# Side-chain swaps in a minibinder against an archaeal histidine–tRNA ligase

Target, the ligase or possibly one domain of it: MSKKFSKEPLRGMKDFYPSDLREYNWVIDTIREVAERYGYEEYKTPQLEHVEIFAAKSSDELVNDQSFIIEKNQGERLILIPELTPSLARMVAKKSQELKKPIRWFSIPTRYRYEIILYQSLLDYRN

Starting binder, 67 residues: MKEVSVTVDSSDEVLDDADLLDFVPDVLDAVELSPDGGSFSHLTFFFPEINDDGDMVEFTITIEFVD

Predicted complex (target, then binder):
Amino acid sequence: MSKKFSKEPLRGMKDFYPSDLREYNWVIDTIREVAERYGYEEYKTPQLEHVEIFAAKSSDELVNDQSFIIEKNQGERLILIPELTPSLARMVAKKSQELKKPIRWFSIPTRYRYEIILYQSLLDYRN
Amino acid sequence: MKEVSVTVDSSDEVLDDADLLDFVPDVLDAVELSPDGGSFSHLTFFFPEINDDGDMVEFTITIEFVD
Repeated sequence: MSKKFSKEPLRGMKDFYPSDLREYNWVIDTIREVAERYGYEEYKTPQLEHVEIFAAKSSDELVNDQSFIIEKNQGERLILIPELTPSLARMVAKKSQELKKPIRWFSIPTRYRYEIILYQSLLDYRN
Repeated sequence: MKEVSVTVDSSDEVLDDADLLDFVPDVLDAVELSPDGGSFSHLTFFFPEINDDGDMVEFTITIEFVD
């Protein structure tokens, strides 16, 4: 067997080597500390959701052209979340009777988007 | 070398000027102490709020490392 594979991560994904991760975590921890001093609480969504959660609020382009989709047997479709609001809405709806308002939360998003829209790609890389 | 830029985007025109006047500078000050040598260009933080009426407003803070 002589198959080769790319050493690069998938498009839209990023490797963090130790020095990169150390700096990333330092910034994240610093922002978390400041946010908590201002009364925000961190929340986290799962990274996979049913595609239907995104159907009502997200554009067809975001869901169909820019997202990583996983099809399961029986036609069930899962999505690596391309944005945070639909998952947040699901979480709040699930516990609507229990959650004390006002809700003041924050998240450090990992958003998964495949195909690079030219403008977004240029913005992300800044020359 | 590094330069740090902090951008705040809000769906509400005013997130209480006092909170943003203190919060954003504190974020900027904290991040400017970041060690050099990172390989990422920006980070975005998402801050949703749901008020007593059930209305959702949100702001994001984007931190860019330039140069």

The site combines a target helix, running from about Asp20 to Tyr38, with a strand from Ile103 to Ser107. The binder's first helix and the following loop lie against that helix. Its second strand pairs with the target's strand, through backbone hydrogen bonds from binder residues 46, 48 and 50 to target Ser107, Trp105 and Ile103.

Every structure and effect on binding here comes from computation, not experiment. Each variant is built on, and compared with, the best design so far, called the baseline.

## 1. Asp52 to Glu

Carrying Asp52 to Glu, the binder is predicted to attach about as firmly as before. In a binder loop, Asp52 only grazes target Lys101 and Pro102. The longer Glu rests against Lys101 but forms no salt bridge, which may be why it adds little. The baseline stands.

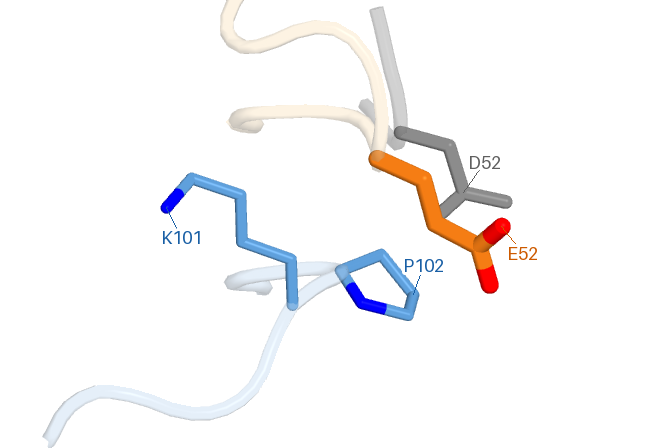
Asp52 to Glu near Lys101 and Pro102, with the old side chain gray, the new one orange and target residues blue. Throughout, dashed lines are the polar contacts of just the one model drawn; the discussion ignores those that don't recur across predictions.

## 2. Phe47 to Leu, Asn51 to Asp

The computed call for this pair is essentially no change. On the binder's second strand, Leu47 keeps Phe's contacts with target Tyr40 and Phe106 but no longer reaches Ala35. Residue 51 stays peripheral. An aromatic ring seems dispensable at 47, though neither swap is kept.

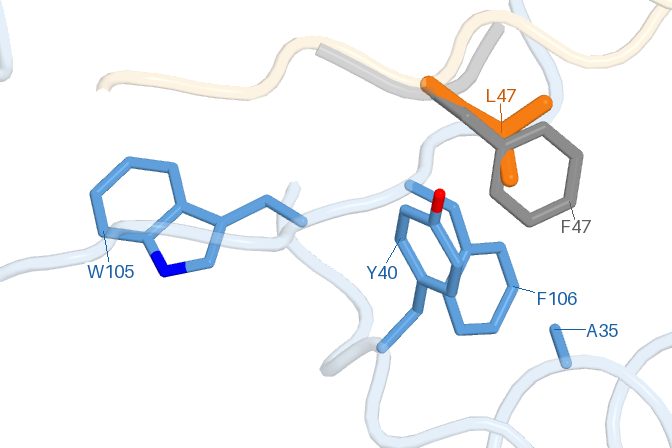
Phe47 to Leu beside target Ala35, Tyr40 and Phe106.

## 3. Ala30 to Ile, Ile50 to Thr

In silico, this variant's affinity declines, and no reliable pose emerges. In the baseline, Ala30 in the binder's helix skims the target helix, while Ile50 nestles against target Val92, Lys101 and Ile103. Ile could crowd the first spot, or the smaller, polar Thr could underfill the second. Both are dropped.

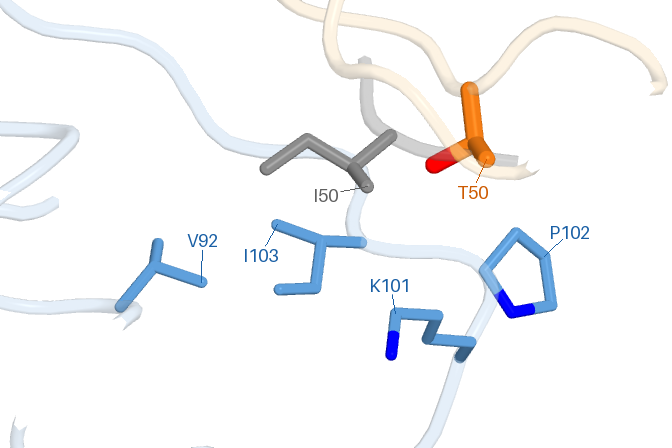
Ile50 to Thr, overlaid on the earlier pose, near target Val92, Lys101 and Ile103.

## 4. Asp36 to Glu, Phe47 to Glu, Glu64 to Asp

This form is predicted to grip less tightly, and its placement is uncertain. Binder residues 36 and 64 have little or no target contact in the baseline. Suspicion therefore falls on Glu47, which would put a charge among target Ala35, Tyr40 and Phe106, but that swap is not isolated. The baseline stays.

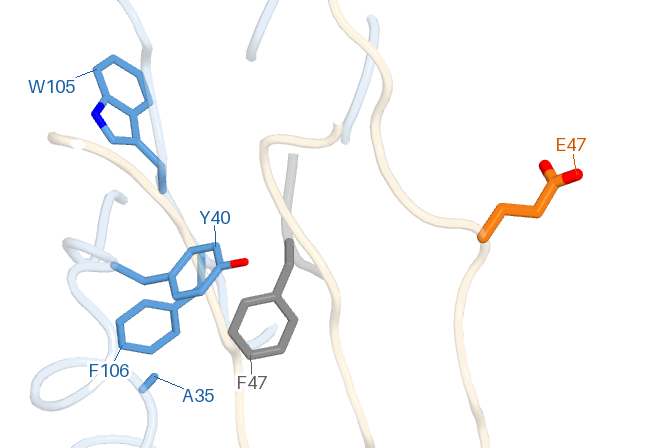
Phe47 to Glu, overlaid on the earlier pose, beside target Ala35, Tyr40 and Phe106.

## 5. Pro35 to Ile, Asp52 to Glu

Compared with the baseline, this binder shows about the same modelled affinity. Loop residue 35 trades target Trp26 for Val27, and Glu52 remains marginal. Binder Asp26 gains a salt bridge to target Arg37, while binder Leu33 leaves Trp26. The exchanges apparently balance, and neither swap is retained.

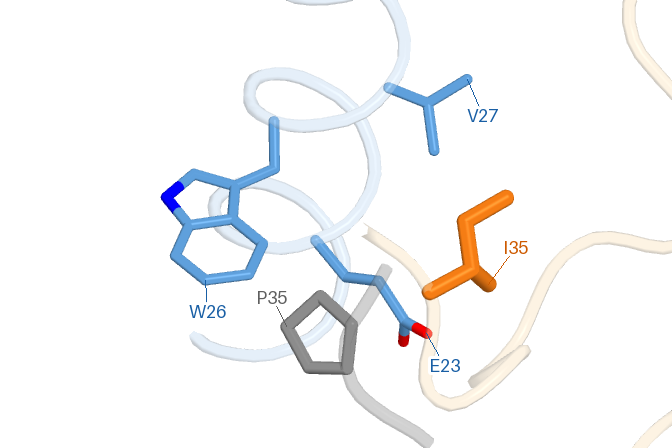
Pro35 to Ile near target Trp26 and Val27.

## 6. Pro48 to Ala

The predicted outcome for Pro48 to Ala is a gain of affinity. Ala gives up Pro's packing against target Tyr43, Leu88 and Trp105 but preserves backbone bonding to Trp105. The pose shifts: binder Leu43 meets target Ile28, binder Phe46 meets target Pro109, and binder Asp26 bridges to target Arg37.

Proline has a constrained backbone and no amide hydrogen, so removing it may let the strands pair more comfortably. This variant becomes the baseline.

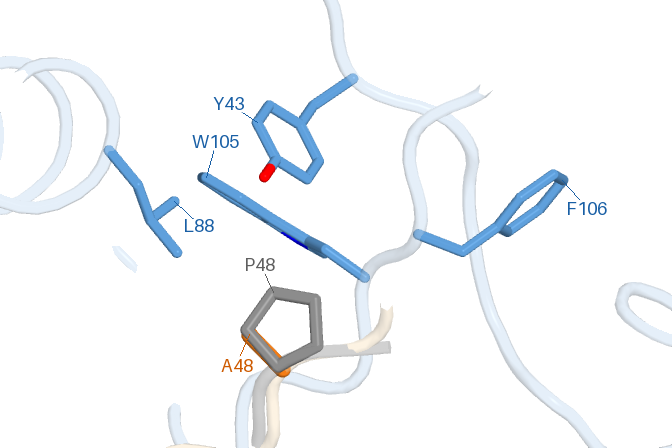
Pro48 to Ala beside target Tyr43, Leu88 and Trp105.

## 7. Ala30 to Asp

With Ala30 to Asp, the binder is expected to attach less firmly. Ala only brushes target Trp26, Thr30 and Val34, whereas Asp forms a salt bridge with target Arg37. That bridge may not repay the cost of stripping water from a carboxylate, and Asp also suits helices less well. Ala stays.

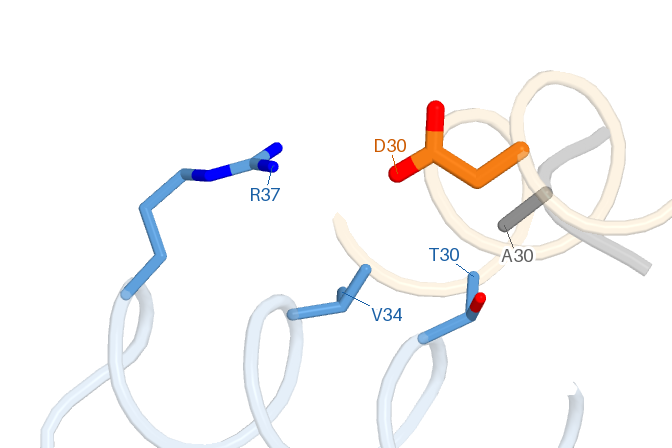
Ala30 to Asp near target Thr30, Val34 and Arg37.

## 8. Phe23 to Leu, Thr44 to Val

The modelled call here is no real change. In the binder's helix, Leu23 still covers target Val34 and Tyr38, but loses Ala35 and a backbone hydrogen bond to Tyr38. Strand residue 44 hardly reaches target Pro109 either way. A smaller hydrophobe seems adequate at 23; the baseline is unchanged.

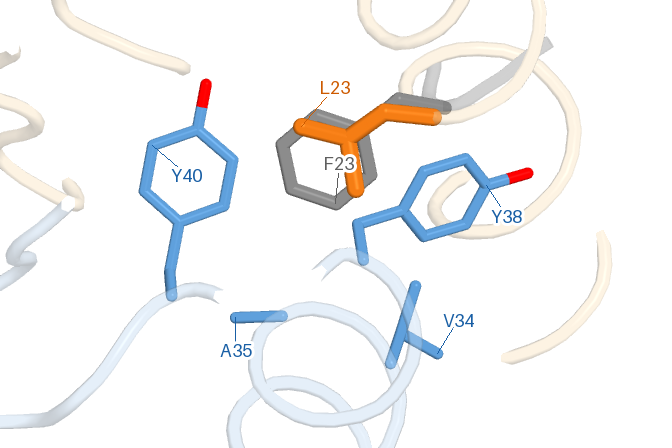
Phe23 to Leu against target Val34, Ala35 and Tyr38.

## 9. Phe46 to His

In silico, this variant's affinity is on par with the baseline. His46 keeps the strand pairing with target Ser107 and the packing against Leu84. It exchanges contact with target Pro109 for a hydrogen bond to Tyr43, apparently an even trade. Phe remains.

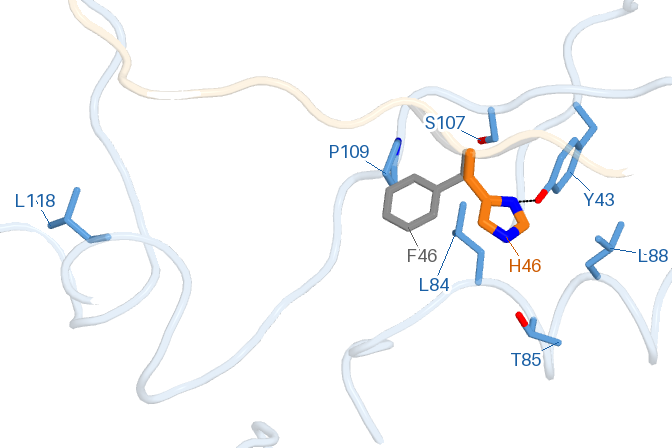
Phe46 to His among target Tyr43, Leu84, Ser107 and Pro109.

## 10. Ser34 to Gly, Gly37 to Met, Phe40 to Met

This form is predicted to grip the target more tightly. All three swaps lie in the binder loop. Gly34 largely lets go of target Trp26, while Met37 spreads over target Glu23, Trp26 and Val27, where Gly offered almost nothing. Met40 keeps Phe's partners, target Glu23, Tyr24 and Val27.

Met37's added nonpolar surface is a plausible cause, but the swaps are not separated. All three enter the baseline.

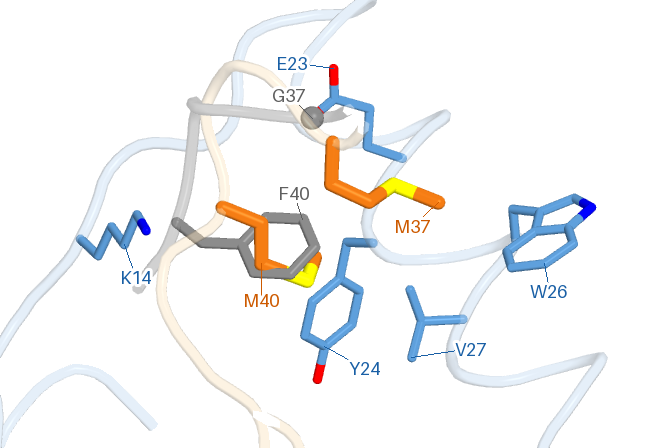
Gly37 to Met and Phe40 to Met near target Glu23, Tyr24, Trp26 and Val27.

## 11. Leu43 to Ser, Ala48 to Tyr, Phe65 to Trp

Relative to the baseline, this binder shows little change in computed affinity. On the second strand, Ser43 surrenders Leu's packing against target Tyr24, Val27 and Ile28. Tyr48 reaches target Tyr43, Leu84, Thr85 and Leu88, and Trp65, on the third strand, settles against target Val27. Gains may offset losses, and position 48 evidently has room for a large ring. None is adopted.

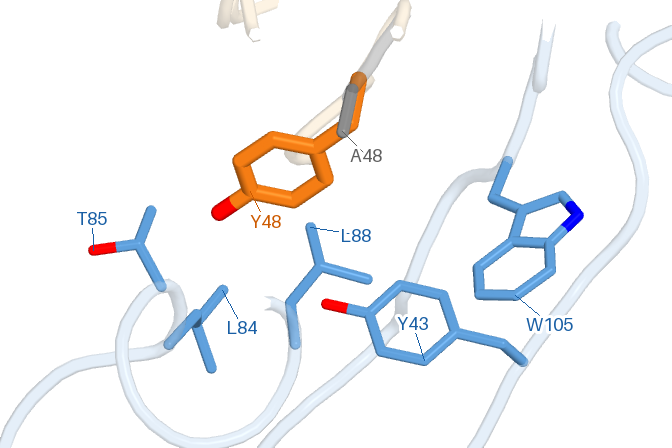
Ala48 to Tyr among target Tyr43, Leu84, Thr85 and Leu88.

## 12. Phe45 to Trp

The prediction for Phe45 to Trp is a loss of affinity. Phe45 reaches from the binder's second strand to target Val27, Ile28, Ile31 and Ile108. Trp picks up target Phe106 but loses Val27. The bulkier indole, with its polar NH, may fit this greasy pocket less well. Phe is kept.

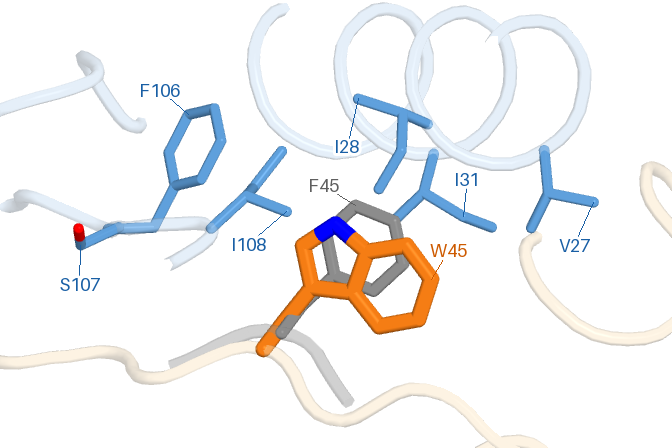
Phe45 to Trp among target Val27, Ile28, Ile31, Phe106 and Ile108.

## 13. Val27 to Leu, Phe47 to Leu

Carrying both swaps, the binder is predicted to attach more firmly. In the binder's helix, Leu27 touches the same target residues as Val, Ile31 and Val34. Leu47 again holds target Tyr40 and Phe106 and releases Ala35.

The contacts do not explain the gain. Leu favors helices more than Val does, which might help, but neither swap is tested alone. Both join the baseline.

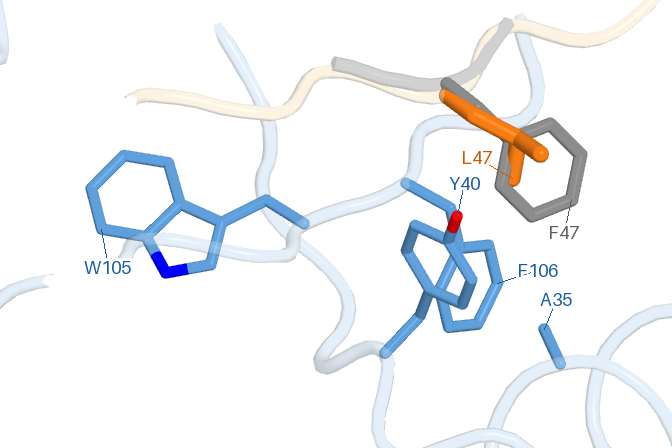
Phe47 to Leu near target Ala35, Tyr40 and Phe106.

## 14. Asp19 to Arg, Leu43 to Val, Phe46 to His

The computed call for this trio is roughly no change. In the binder's helix, Arg19 replaces a salt bridge to target Arg104 with a like-charge pairing, and binder Glu49 loses its bridge to Arg104 too. Val43 falls short of target Ile28, while His46 keeps Phe's contacts. These bridges may contribute little. The baseline holds.

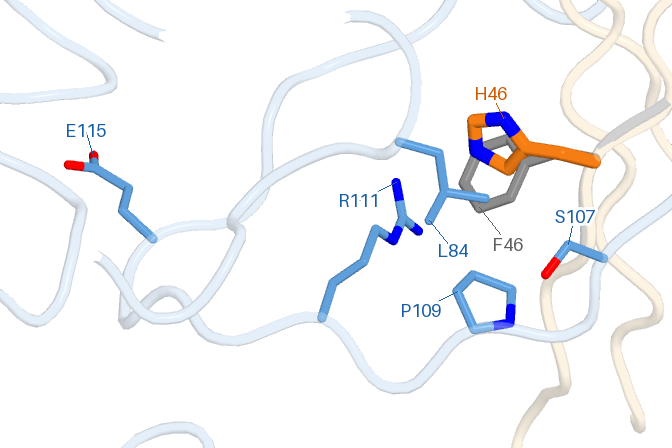
Phe46 to His beside target Leu84, Ser107 and Pro109.

## 15. Glu49 to Ile, Phe65 to Val

In silico, this variant's affinity falls below the baseline. Strand residue Ile49 packs against target Tyr40 and Phe106, but cannot reproduce Glu's hydrogen bond to Tyr40 or bridge to Arg104. Val65 loses target Val27. The pose moves, and binder Met37 slips off target Glu23 and Trp26. Either swap could be responsible, and both are discarded.

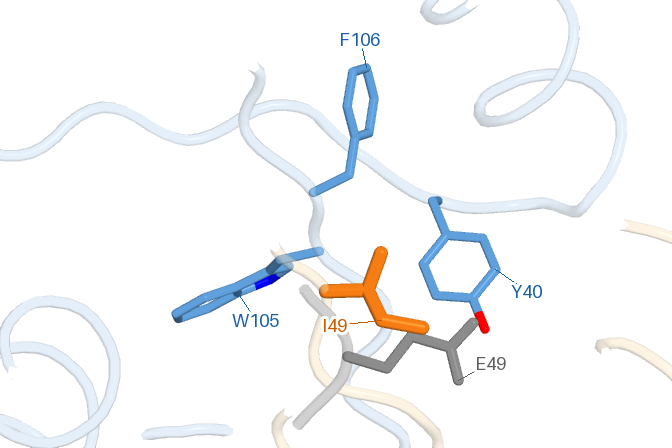
Glu49 to Ile near target Tyr40 and Phe106, with the old binder overlaid on the new pose.

## 16. Val31 to Leu, Met40 to Phe, Phe46 to His

This form is expected to grip about as tightly as the baseline. Leu31 extends from the binder's helix onto target Trp26 and Thr30. Phe40 covers target Tyr24 and Val27 as Met does, adding a backbone hydrogen bond to Glu23, and His46 preserves Phe's contacts. The additions bring no clear benefit, so none is kept.

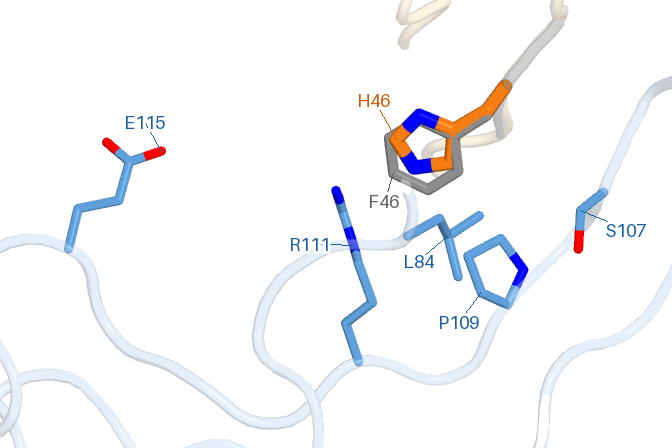
Phe46 to His near target Leu84, Ser107 and Pro109.

## What the target wants

The best design is variant 13, carrying Val27 to Leu, Ser34 to Gly, Gly37 to Met, Phe40 to Met, Phe47 to Leu and Pro48 to Ala. Its predicted binding is far better than the starting binder's, and its interface is modelled with confidence.

Final binder: MKEVSVTVDSSDEVLDDADLLDFVPDLLDAVELGPDMGSMSHLTFFLAEINDDGDMVEFTITIEFVD

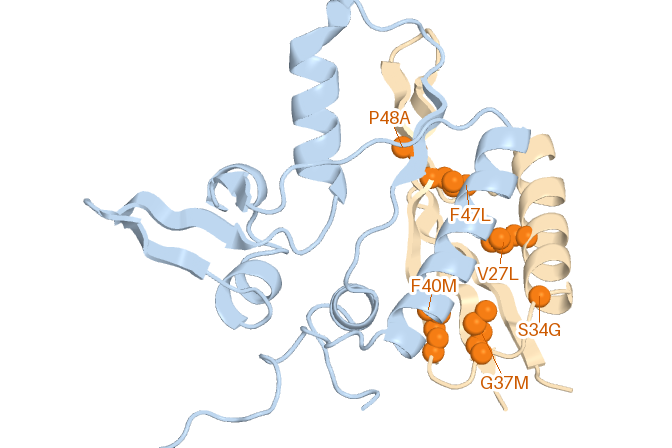
The final complex, with the target pale blue, the binder pale orange and changed side chains as orange spheres.

The predictions favor a binder strand paired with target Ile103 to Ser107, with Ala rather than Pro at binder position 48. Along that strand, they favor Phe at 45, Leu or Phe at 47, and Phe or His at 46. The best design also keeps Ile50 against target Val92 and Glu49 bonded to target Tyr40.

Over the target helix, they favor nonpolar binder side chains: Phe or Leu at 23, Leu at 27, Met at 37, Met or Phe at 40, and an aromatic at 65, though the evidence comes from combined swaps.

The clearest things to avoid in the binder are Trp at 45 and Asp at 30. Glu47, Ile30, Thr50, Ile49 and Val65 are suspect, but appear only alongside other swaps. An extra salt bridge or contact does not by itself improve predicted binding.